# Substitutions in an antibody Fv against a DUF2958 protein

The target is a DUF2958 domain-containing protein from Pseudomonadota: MIDLASRSAGEDVNPYPLVELFTPNANATWLLAELDPGEPDRAFGLSDLGLGLPELGYVALSELRAIRGPLGLAVERDQHFIADRQLSAYADVAHDRRRIET

The starting Fv is: VH: EVQLVQSGAEVKKPGSSVKVSCKASGYNLYYYPIHWVRQAPGQSLEWIGYIYSVFDATDYNQKFKNRATLTVDNPTNTAYMELSSLRSEDTAFYYCVNRHFFLQYWGQGTLVTVSS VL: DIQLTQSPSTLSASVGDRVTITCRASESISNNLSNSLTWFQQKPGKAPKLLMYAAKNLASGVPSRFSGSGSGTEFTLTISSLQPDDFATYYCQQEYRGRWSFGQGTKVEVK

The two are predicted to dock like this:
Amino acid sequence: MIDLASRSAGEDVNPYPLVELFTPNANATWLLAELDPGEPDRAFGLSDLGLGLPELGYVALSELRAIRGPLGLAVERDQHFIADRQLSAYADVAHDRRRIET
Amino acid sequence: EVQLVQSGAEVKKPGSSVKVSCKASGYNLYYYPIHWVRQAPGQSLEWIGYIYSVFDATDYNQKFKNRATLTVDNPTNTAYMELSSLRSEDTAFYYCVNRHFFLQYWGQGTLVTVSS
Amino acid sequence: DIQLTQSPSTLSASVGDRVTITCRASESISNNLSNSLTWFQQKPGKAPKLLMYAAKNLASGVPSRFSGSGSGTEFTLTISSLQPDDFATYYCQQEYRGRWSFGQGTKVEVK
């Protein structure tokens, strides 16, 4: 189990992701936990571009809003997503499986 | 803003080792893969490998697997690439590259010259 | 590993010309290659500069005369009206399972 609490920006908490975003016709998925209060265009989370190397880190929301997939479709929110485990647990599974599984 | 600042040029003899450093600012290397790439003068780009500290994961181009070692010193936010058993064909610019999702930030490059 | 082949290897052009560079991948991973397909510009003595990401998306500060397209195994970079600053070498790049590969480059030079 990776230790997000000791590595996060001054917080001793392993958050639950709040939002799942995805590309409708592509293999990209994001699990985002929180906005950076000092940088409102920035959220911390897990990113999977469908390339077999999911990433933890900060994501620029403006970059997400700008992305268009092969069919020109924008990133969408999965309105049915409810996290059942902490971000670190999603990240561990995603690293092992080389994709985010929800 | 992400910046990657690499150590200075090196001149090495065949058979020796080189260790190039890459200090990151603006991002915590713990959370992001950092890649190493080289380019011999007049040649195309060649991927060496990556290190991804949060998962304690590394992977290497098979060409370098037995000679390259990638490490990160998290307290100083600095990545290192060590290449052993140097040969003249290892003369190249070596780059660290911080991959942050769709974006990539490149260090300025370190020239390593291997000659007698 | 996926191999990338660029064409042409060298391209002679004049200021104002429309320039098209092609990058072909040895195989597709469904539509995932476009997610990683990246274009760089490199001038002599300089590190590569990010030009485009995810096949179609301009990097910050890159002029709108640059555009990208493609999917599957074939991708293009287009410069709609070549400017003096655009004479450089261009590379495509992809990532799969953390592993990278680069095209061999396309040098755009003065006619």

Numbering is sequential along each chain. Antibody residues are marked heavy or light; all others belong to the target.

The site centers on a leucine- and glycine-rich loop, Leu49 to Pro54, and the following strand, Glu55 to Val59. The light chain meets the loop, while the heavy chain follows the strand, hydrogen-bonding to its backbone and pairing heavy Arg99 with Glu55. Nearby helices present Glu63, Ala91, Asp92 and His95.

All structures and outcomes here are computed predictions about the interface, not measurements. Each mutant is built on and compared with the baseline, the best design so far.

## Heavy Phe101Asp and Leu103Phe

What happens when CDR-H3 receives these two substitutions?

The mutant scores far below the baseline. Originally, heavy Phe101 lies against Ser47 and the central strand, and heavy Leu103 touches Glu63. The mutant cannot be placed reliably, so its contacts are unknown.

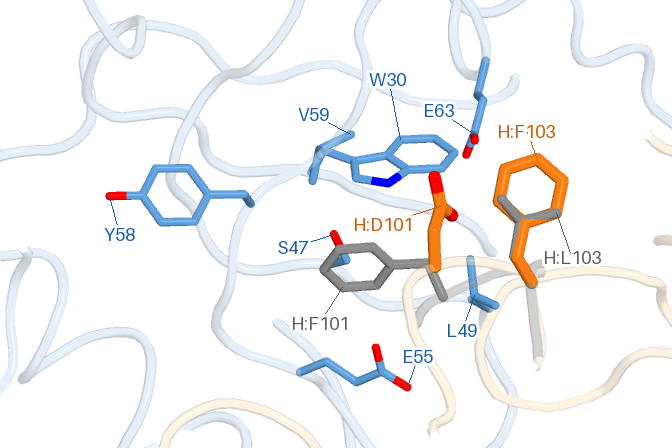
Heavy Phe101Asp and Leu103Phe are overlaid on the baseline pose near Ser47, Glu55 and Glu63, with old side chains gray, new ones orange and target residues blue. Throughout, dashed lines are the polar contacts of just the one model drawn; the description keeps to bonds found in a majority of the models.

## Heavy Phe55Tyr

What does an added hydroxyl do in CDR-H2?

It is computed to be strongly unfavorable. Heavy Phe55 rests against Ile2, Ala91 and His95, and no dependable binding arrangement emerges with tyrosine. Those contacts do not explain so large an effect.

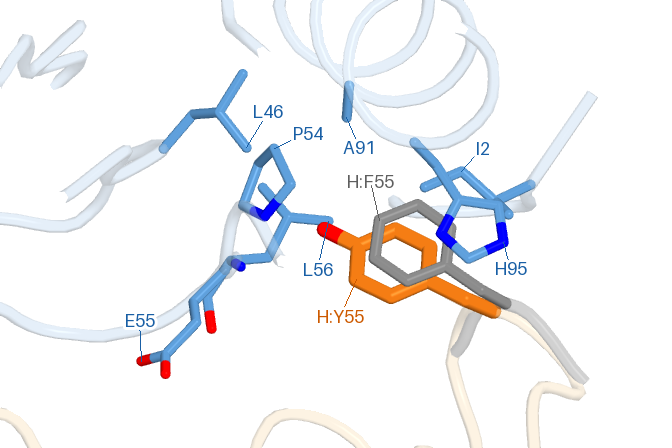
Heavy Phe55Tyr is overlaid near Ile2, Ala91 and His95.

## Heavy Phe101Asp

How does this CDR-H3 aspartate fare alone?

It is predicted to destabilize the complex greatly, leaving its geometry uncertain. Trading a broad ring for a charge near Glu55 and Glu63 plausibly costs more than this baseline can absorb.

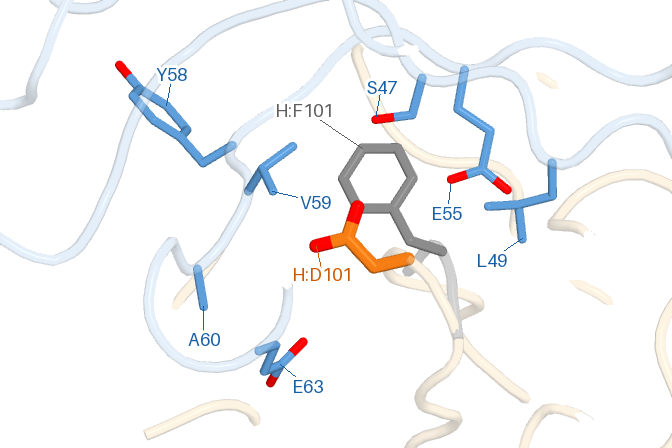
Heavy Phe101Asp is overlaid near Ser47, Glu55 and Glu63.

## Heavy Pro33Ile

What follows when isoleucine replaces proline in CDR-H1?

The mutant scores far below the baseline. Heavy Pro33 contacts Leu53 and Glu55, whereas the isoleucine cannot be located with confidence. Proline restricts backbone motion, which may matter in this version of the antibody.

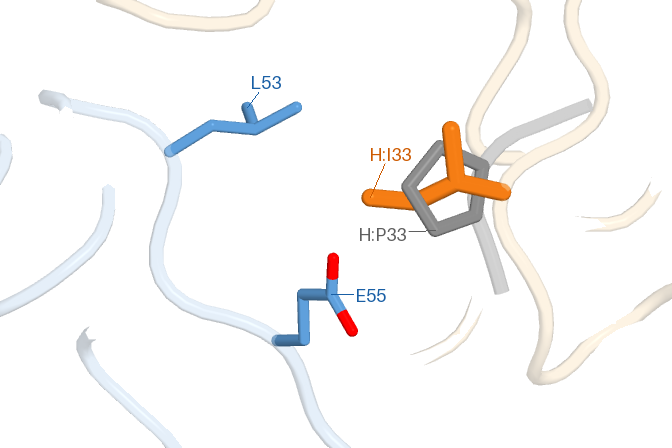
Heavy Pro33Ile is overlaid beside Leu53 and Glu55.

## Heavy Tyr31His, light Asn35Leu and light Ser36Ala

What comes of changing CDR-H1 and CDR-L1 together?

The combination is computed to be highly unfavorable. In the baseline, heavy Tyr31 touches Arg7, Phe44 and Leu56, light Asn35 hydrogen-bonds to the Leu49 backbone, and light Ser36 meets Leu51. A leucine side chain cannot make that bond, but without a trustworthy structure or separate mutants, the cause stays open.

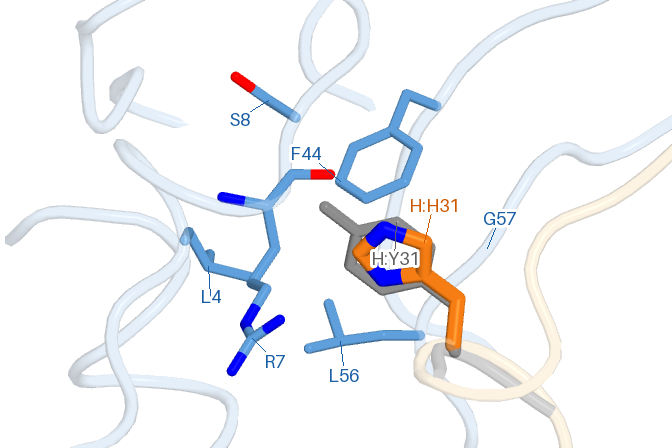
Heavy Tyr31His is overlaid near Arg7, Phe44 and Leu56.

## Heavy Phe55Tyr and Phe101Asp

How do these substitutions behave as a pair?

They score about level with the baseline, which stays in place. Heavy Tyr55 loses Ile2 but keeps His95 and hydrogen-bonds to Asp92 and the Ala91 backbone. Heavy Asp101 exchanges ring packing for a hydrogen bond to Ser47, near the like-charged Glu63. Each alone scores far lower, so their effects do not simply add.

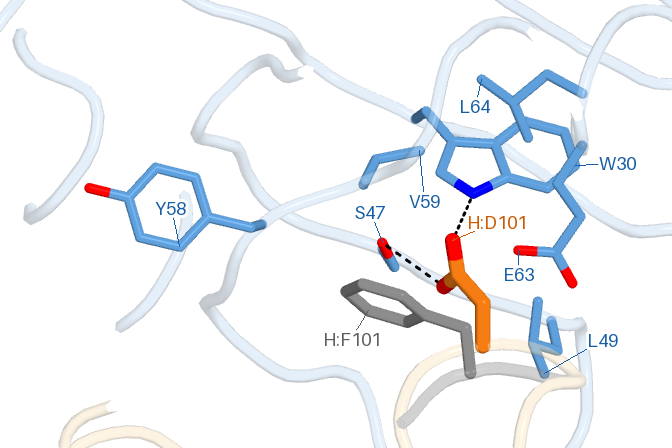
Heavy Phe101Asp is shown with Trp30, Ser47 and Glu63.

## Heavy Phe102Pro and light Tyr96His

What is the effect of proline in CDR-H3 with histidine in CDR-L3?

The pair is predicted to destabilize the complex severely, and no reliable placement remains. In the baseline, heavy Phe102 sits against Leu49 and Ile67, while light Tyr96 only grazes Leu51. Lost hydrophobic packing or a distorted loop could be responsible, though neither substitution is tested alone.

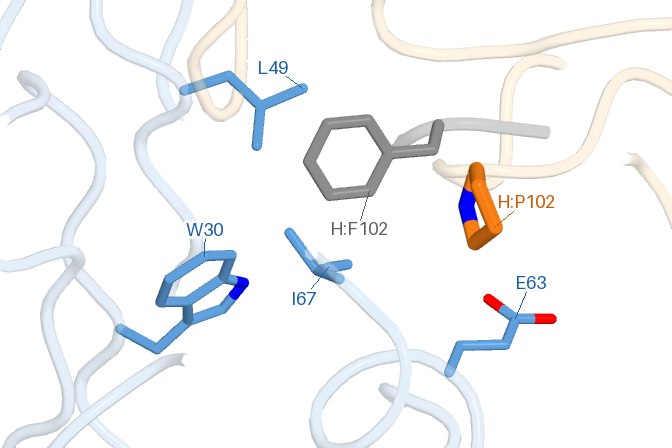
Heavy Phe102Pro is overlaid near Trp30, Leu49 and Ile67.

## Heavy Pro33Ile, Phe55Tyr and Leu103Phe

What happens when all three heavy-chain CDRs change at once?

The mutant scores above the baseline and replaces it. Heavy Ile33 retains contact with Leu53 and Glu55, as heavy Phe103 does with Glu63. Heavy Tyr55 leaves Ile2, stays against His95, and hydrogen-bonds to the Asp92 side chain and the backbones of Ala91 and Asp92.

Elsewhere, heavy Tyr52 loses Leu53, and hydrogen bonds from heavy Phe101 to Glu55 and light Asn35 to Leu49 disappear. The new bonds may compensate, but heavy Phe55Tyr alone is computed to be unfavorable, so the gain belongs to the combination.

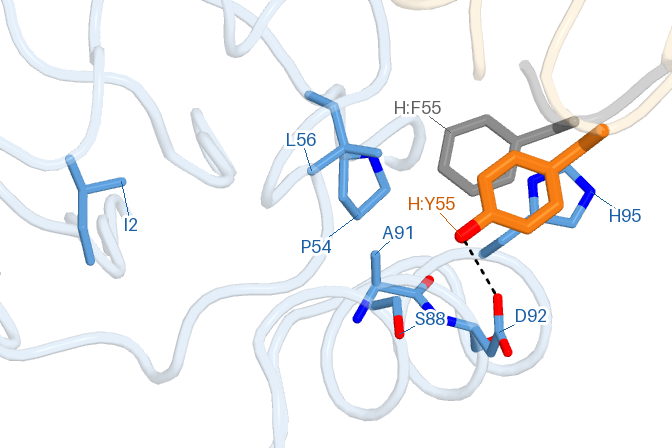
Heavy Phe55Tyr is shown with Ala91, Asp92 and His95.

## Heavy Tyr55Arg

How does a positive charge fare opposite Asp92?

Arginine is computed to be very unfavorable, with no convincing bound structure. Heavy Tyr55 combines hydrogen bonding with packing against Asp92 and His95, a geometry that a flexible cation probably struggles to reproduce.

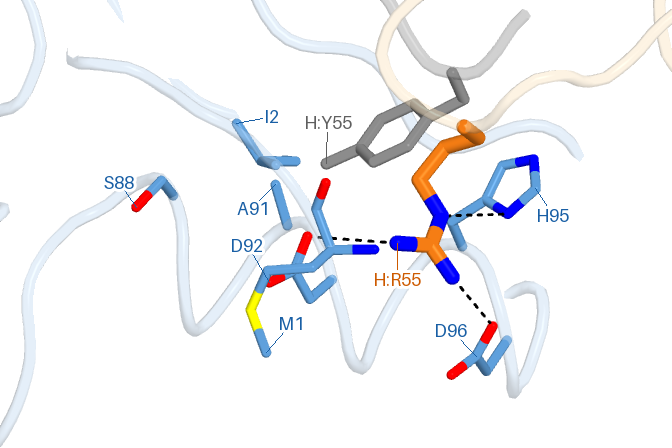
Heavy Tyr55Arg is shown near Asp92, His95 and Asp96.

## Heavy Asn28Asp, Tyr31Phe and Phe103Leu

What results from two CDR-H1 substitutions and a CDR-H3 reversion?

The mutant scores far below the baseline. Beforehand, heavy Asn28 brushes Ser8, heavy Tyr31 contacts Phe44 and Leu56, and heavy Phe103 meets Glu63. The new arrangement is too uncertain to show which change matters.

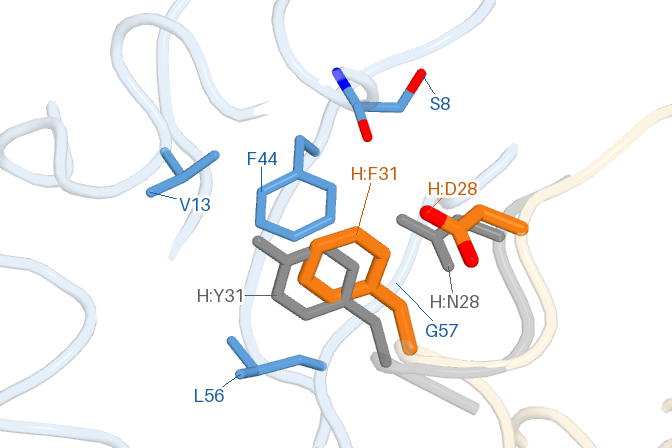
Heavy Tyr31Phe and Asn28Asp are overlaid near Ser8, Phe44 and Leu56.

## Heavy Tyr55Lys and light Tyr96Asp

What if charged residues replace these two tyrosines?

Together they are predicted to destabilize the complex sharply, and their contacts cannot be assigned. The mutant gives up the heavy Tyr55 ring at Asp92 and His95, and the light Tyr96 ring now resting on Leu51. Lysine may share arginine's difficulty, and aspartate is generally a poor neighbor for leucine.

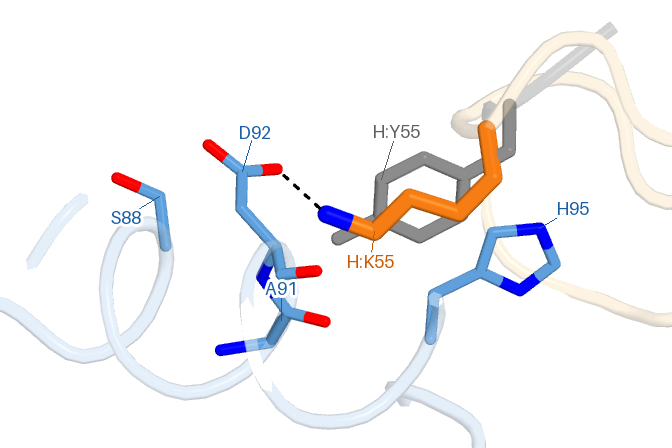
Heavy Tyr55Lys is shown near Ala91, Asp92 and His95.

## Heavy Tyr52Asp and light Leu33Ile

How does an acid in CDR-H2 combine with altered branching in CDR-L1?

The result is computed to be strongly unfavorable, with no settled binding mode. In the baseline, heavy Tyr52 lies against Glu55 and hydrogen-bonds to the Leu56 backbone, while light Leu33 touches Thr23 and Ile67. Aspartate might fall short of that backbone and repel Glu55, but the isoleucine could also contribute.

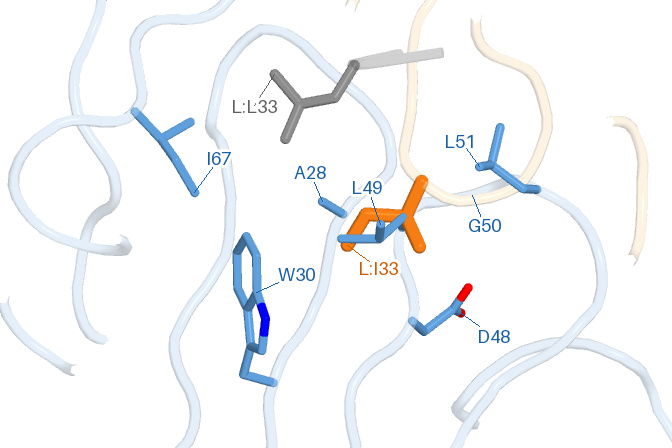
Light Leu33Ile is overlaid near Trp30, Leu49 and Ile67.

## Heavy Phe101Asp on the current baseline

What does this aspartate do alongside heavy Ile33, Tyr55 and Phe103?

Here it is predicted to stabilize the complex, and it joins the baseline. Before the change, heavy Phe101 sits among Trp30, Leu49, Glu63, Leu64 and Ile67, away from its original strand partners. Heavy Asp101 hydrogen-bonds to Trp30 and Ser47, and its backbone regains the bond to Glu55. Heavy His100 also gains contact with Gly57.

These gains apparently outweigh the nearby Glu55 charge and the packing lost by heavy Tyr31 at Phe44 and by heavy Ile33 and Tyr52 at Glu55. The same substitution can thus have opposite effects in different backgrounds.

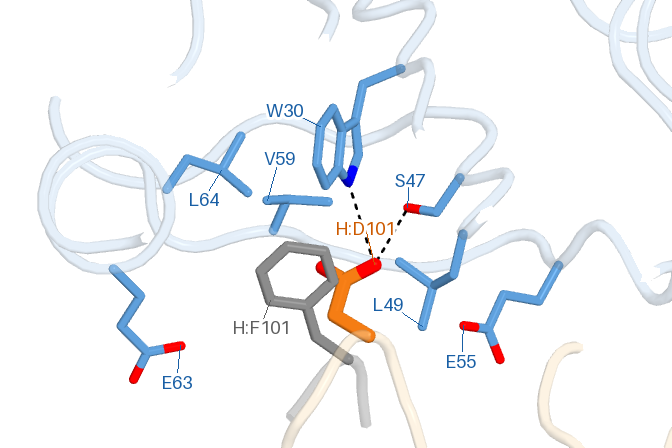
Heavy Phe101Asp is shown with Trp30, Ser47 and Glu55.

## Heavy Tyr32His, light Ser36Met and light Arg97Ser

What follows from these substitutions along the target's strand and loop?

The mutant scores below the baseline. Heavy His32 touches Gly57 and Tyr58 but lacks tyrosine's hydrogen bond to the Tyr58 backbone. Light Met36 keeps the Leu51 contact. Light Ser97 replaces a like-charge pairing with a hydrogen bond to Arg98, but gives up packing there and at Gly52.

Elsewhere, heavy Ile33 gains Glu55 and light Leu33 gains Ala26, while light Asn57 loses its bond to the Arg68 backbone. The losses seem to dominate, though no single substitution can be blamed.

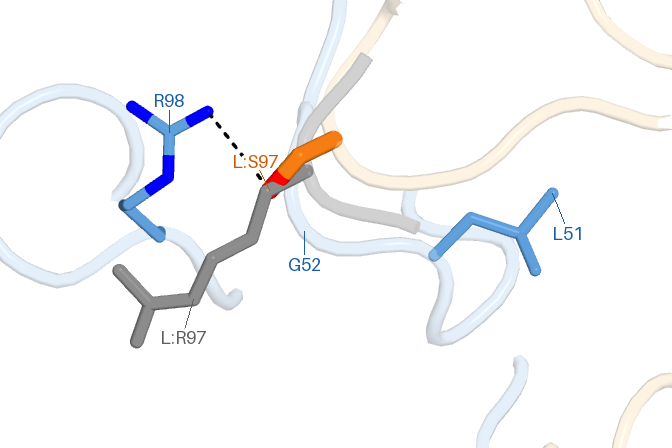
Light Arg97Ser is shown with Leu51, Gly52 and Arg98.

## Heavy Tyr27Asp and light Arg97Trp

What do an aspartate in CDR-H1 and a tryptophan in CDR-L3 do?

They are computed to be favorable, and both are carried forward. Heavy Tyr27 has no consistent partner, whereas heavy Asp27 forms a salt bridge with Arg42. Light Trp97 preserves the backbone-to-backbone bond with Leu51 and the packing at Gly52 and Arg98, without placing a positive charge beside Arg98. Heavy Tyr31 also regains Phe44. Better charge matching is a likely reason, although the two contributions cannot be separated.

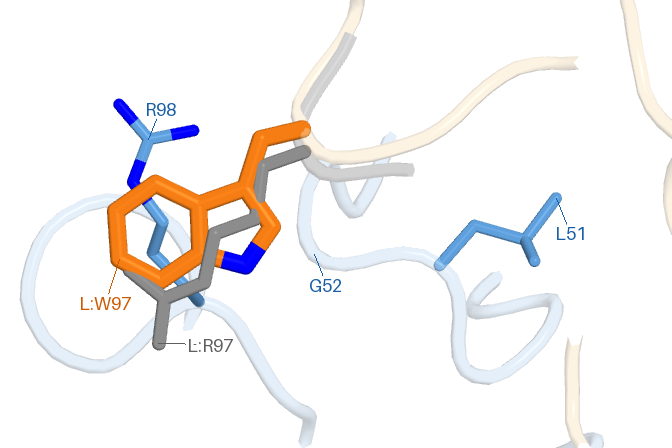
Light Arg97Trp is shown with Leu51, Gly52 and Arg98.

## Light Asn35Arg

What happens when arginine replaces this CDR-L1 amide?

The mutant scores far below the baseline and cannot be positioned reliably. Light Asn35 hydrogen-bonds to the backbones of Ala26 and Leu49 in the baseline, a spacing that probably calls for a short polar side chain.

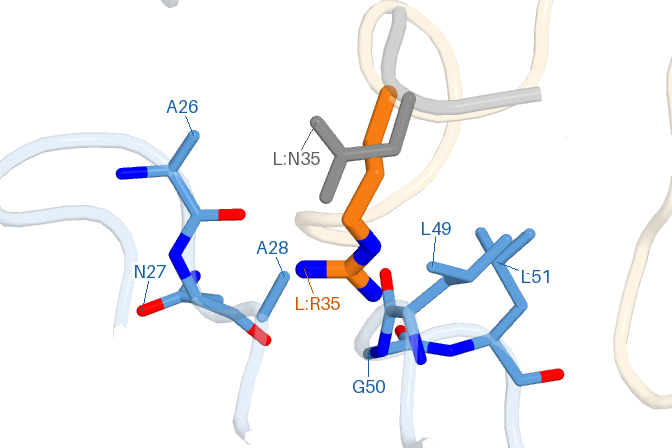
Light Asn35Arg is overlaid near Ala26, Leu49 and Gly50.

## Light Asn32Pro

How does proline fare in CDR-L1?

It is predicted to destabilize the complex. Light Asn32 hydrogen-bonds to Asn27 and the Gly50 backbone, while light Pro32 makes no persistent contact. Light Asn31 picks up contact with Asn27, and heavy His100 loses Glu55. The missing amide bonds likely account for the decline.

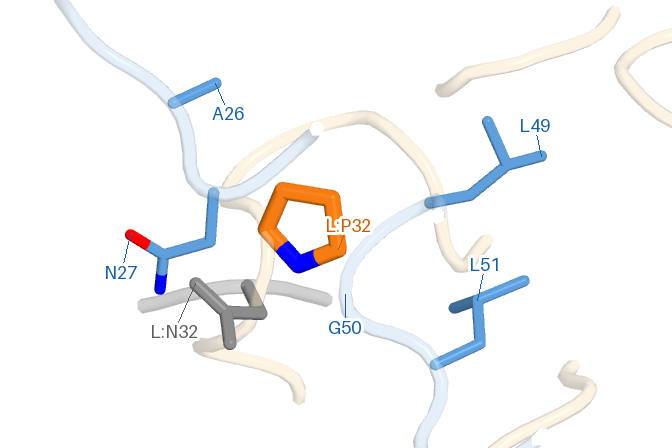
Light Asn32Pro is shown near Asn27 and Gly50.

## What the target wants from a binder

The best design carries heavy Tyr27Asp, Pro33Ile, Phe55Tyr, Phe101Asp and Leu103Phe, plus light Arg97Trp. It scores far above the start, with a confidently predicted interface.

Its sequence is: VH: EVQLVQSGAEVKKPGSSVKVSCKASGDNLYYYIIHWVRQAPGQSLEWIGYIYSVYDATDYNQKFKNRATLTVDNPTNTAYMELSSLRSEDTAFYYCVNRHDFFQYWGQGTLVTVSS VL: DIQLTQSPSTLSASVGDRVTITCRASESISNNLSNSLTWFQQKPGKAPKLLMYAAKNLASGVPSRFSGSGSGTEFTLTISSLQPDDFATYYCQQEYWGRWSFGQGTKVEVK

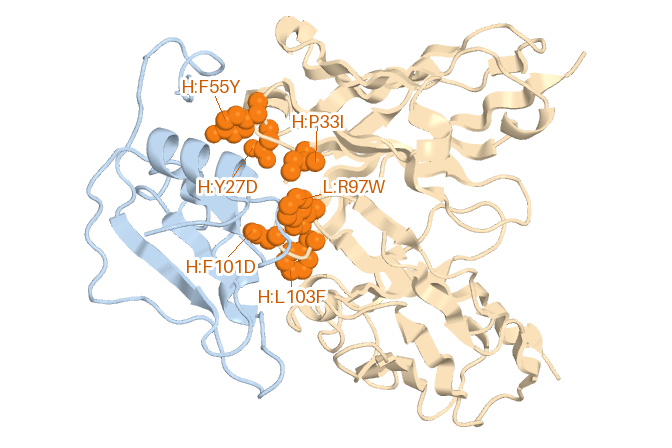
The whole complex shows the target in pale blue, the antibody in pale orange and the substituted side chains as orange spheres.

The predictions favor aromatic and hydrophobic cover over the target's nonpolar patches. Heavy Tyr31 meets Phe44 and Leu56, heavy Ile33 and Tyr50 meet Leu53, heavy Phe102 meets Trp30, Leu49 and Ile67, and light Tyr96 meets Leu51. They also favor hydrogen bonds to exposed backbone, from heavy Tyr32, Tyr52 and His100 along the strand and from the short amides of light Asn32 and Asn35 at the loop.

At charged residues, the favored design pairs heavy Arg99 with Glu55 and heavy Asp27 with Arg42, and sets the large, neutral light Trp97 beside Arg98. Heavy Tyr55 at Asp92 and heavy Asp101 at Trp30 and Ser47 supply further hydrogen bonds, but their predicted benefit appears only in designs that also carry heavy Ile33 and Phe103.

The predictions disfavor long cations at heavy position 55 and replacement of light Asn32 or Asn35. Mutants that alter heavy Tyr31, Tyr32, Tyr52 or Phe102 also score lower, though always alongside other substitutions. Against this target, a side chain is best judged in the background that will carry it.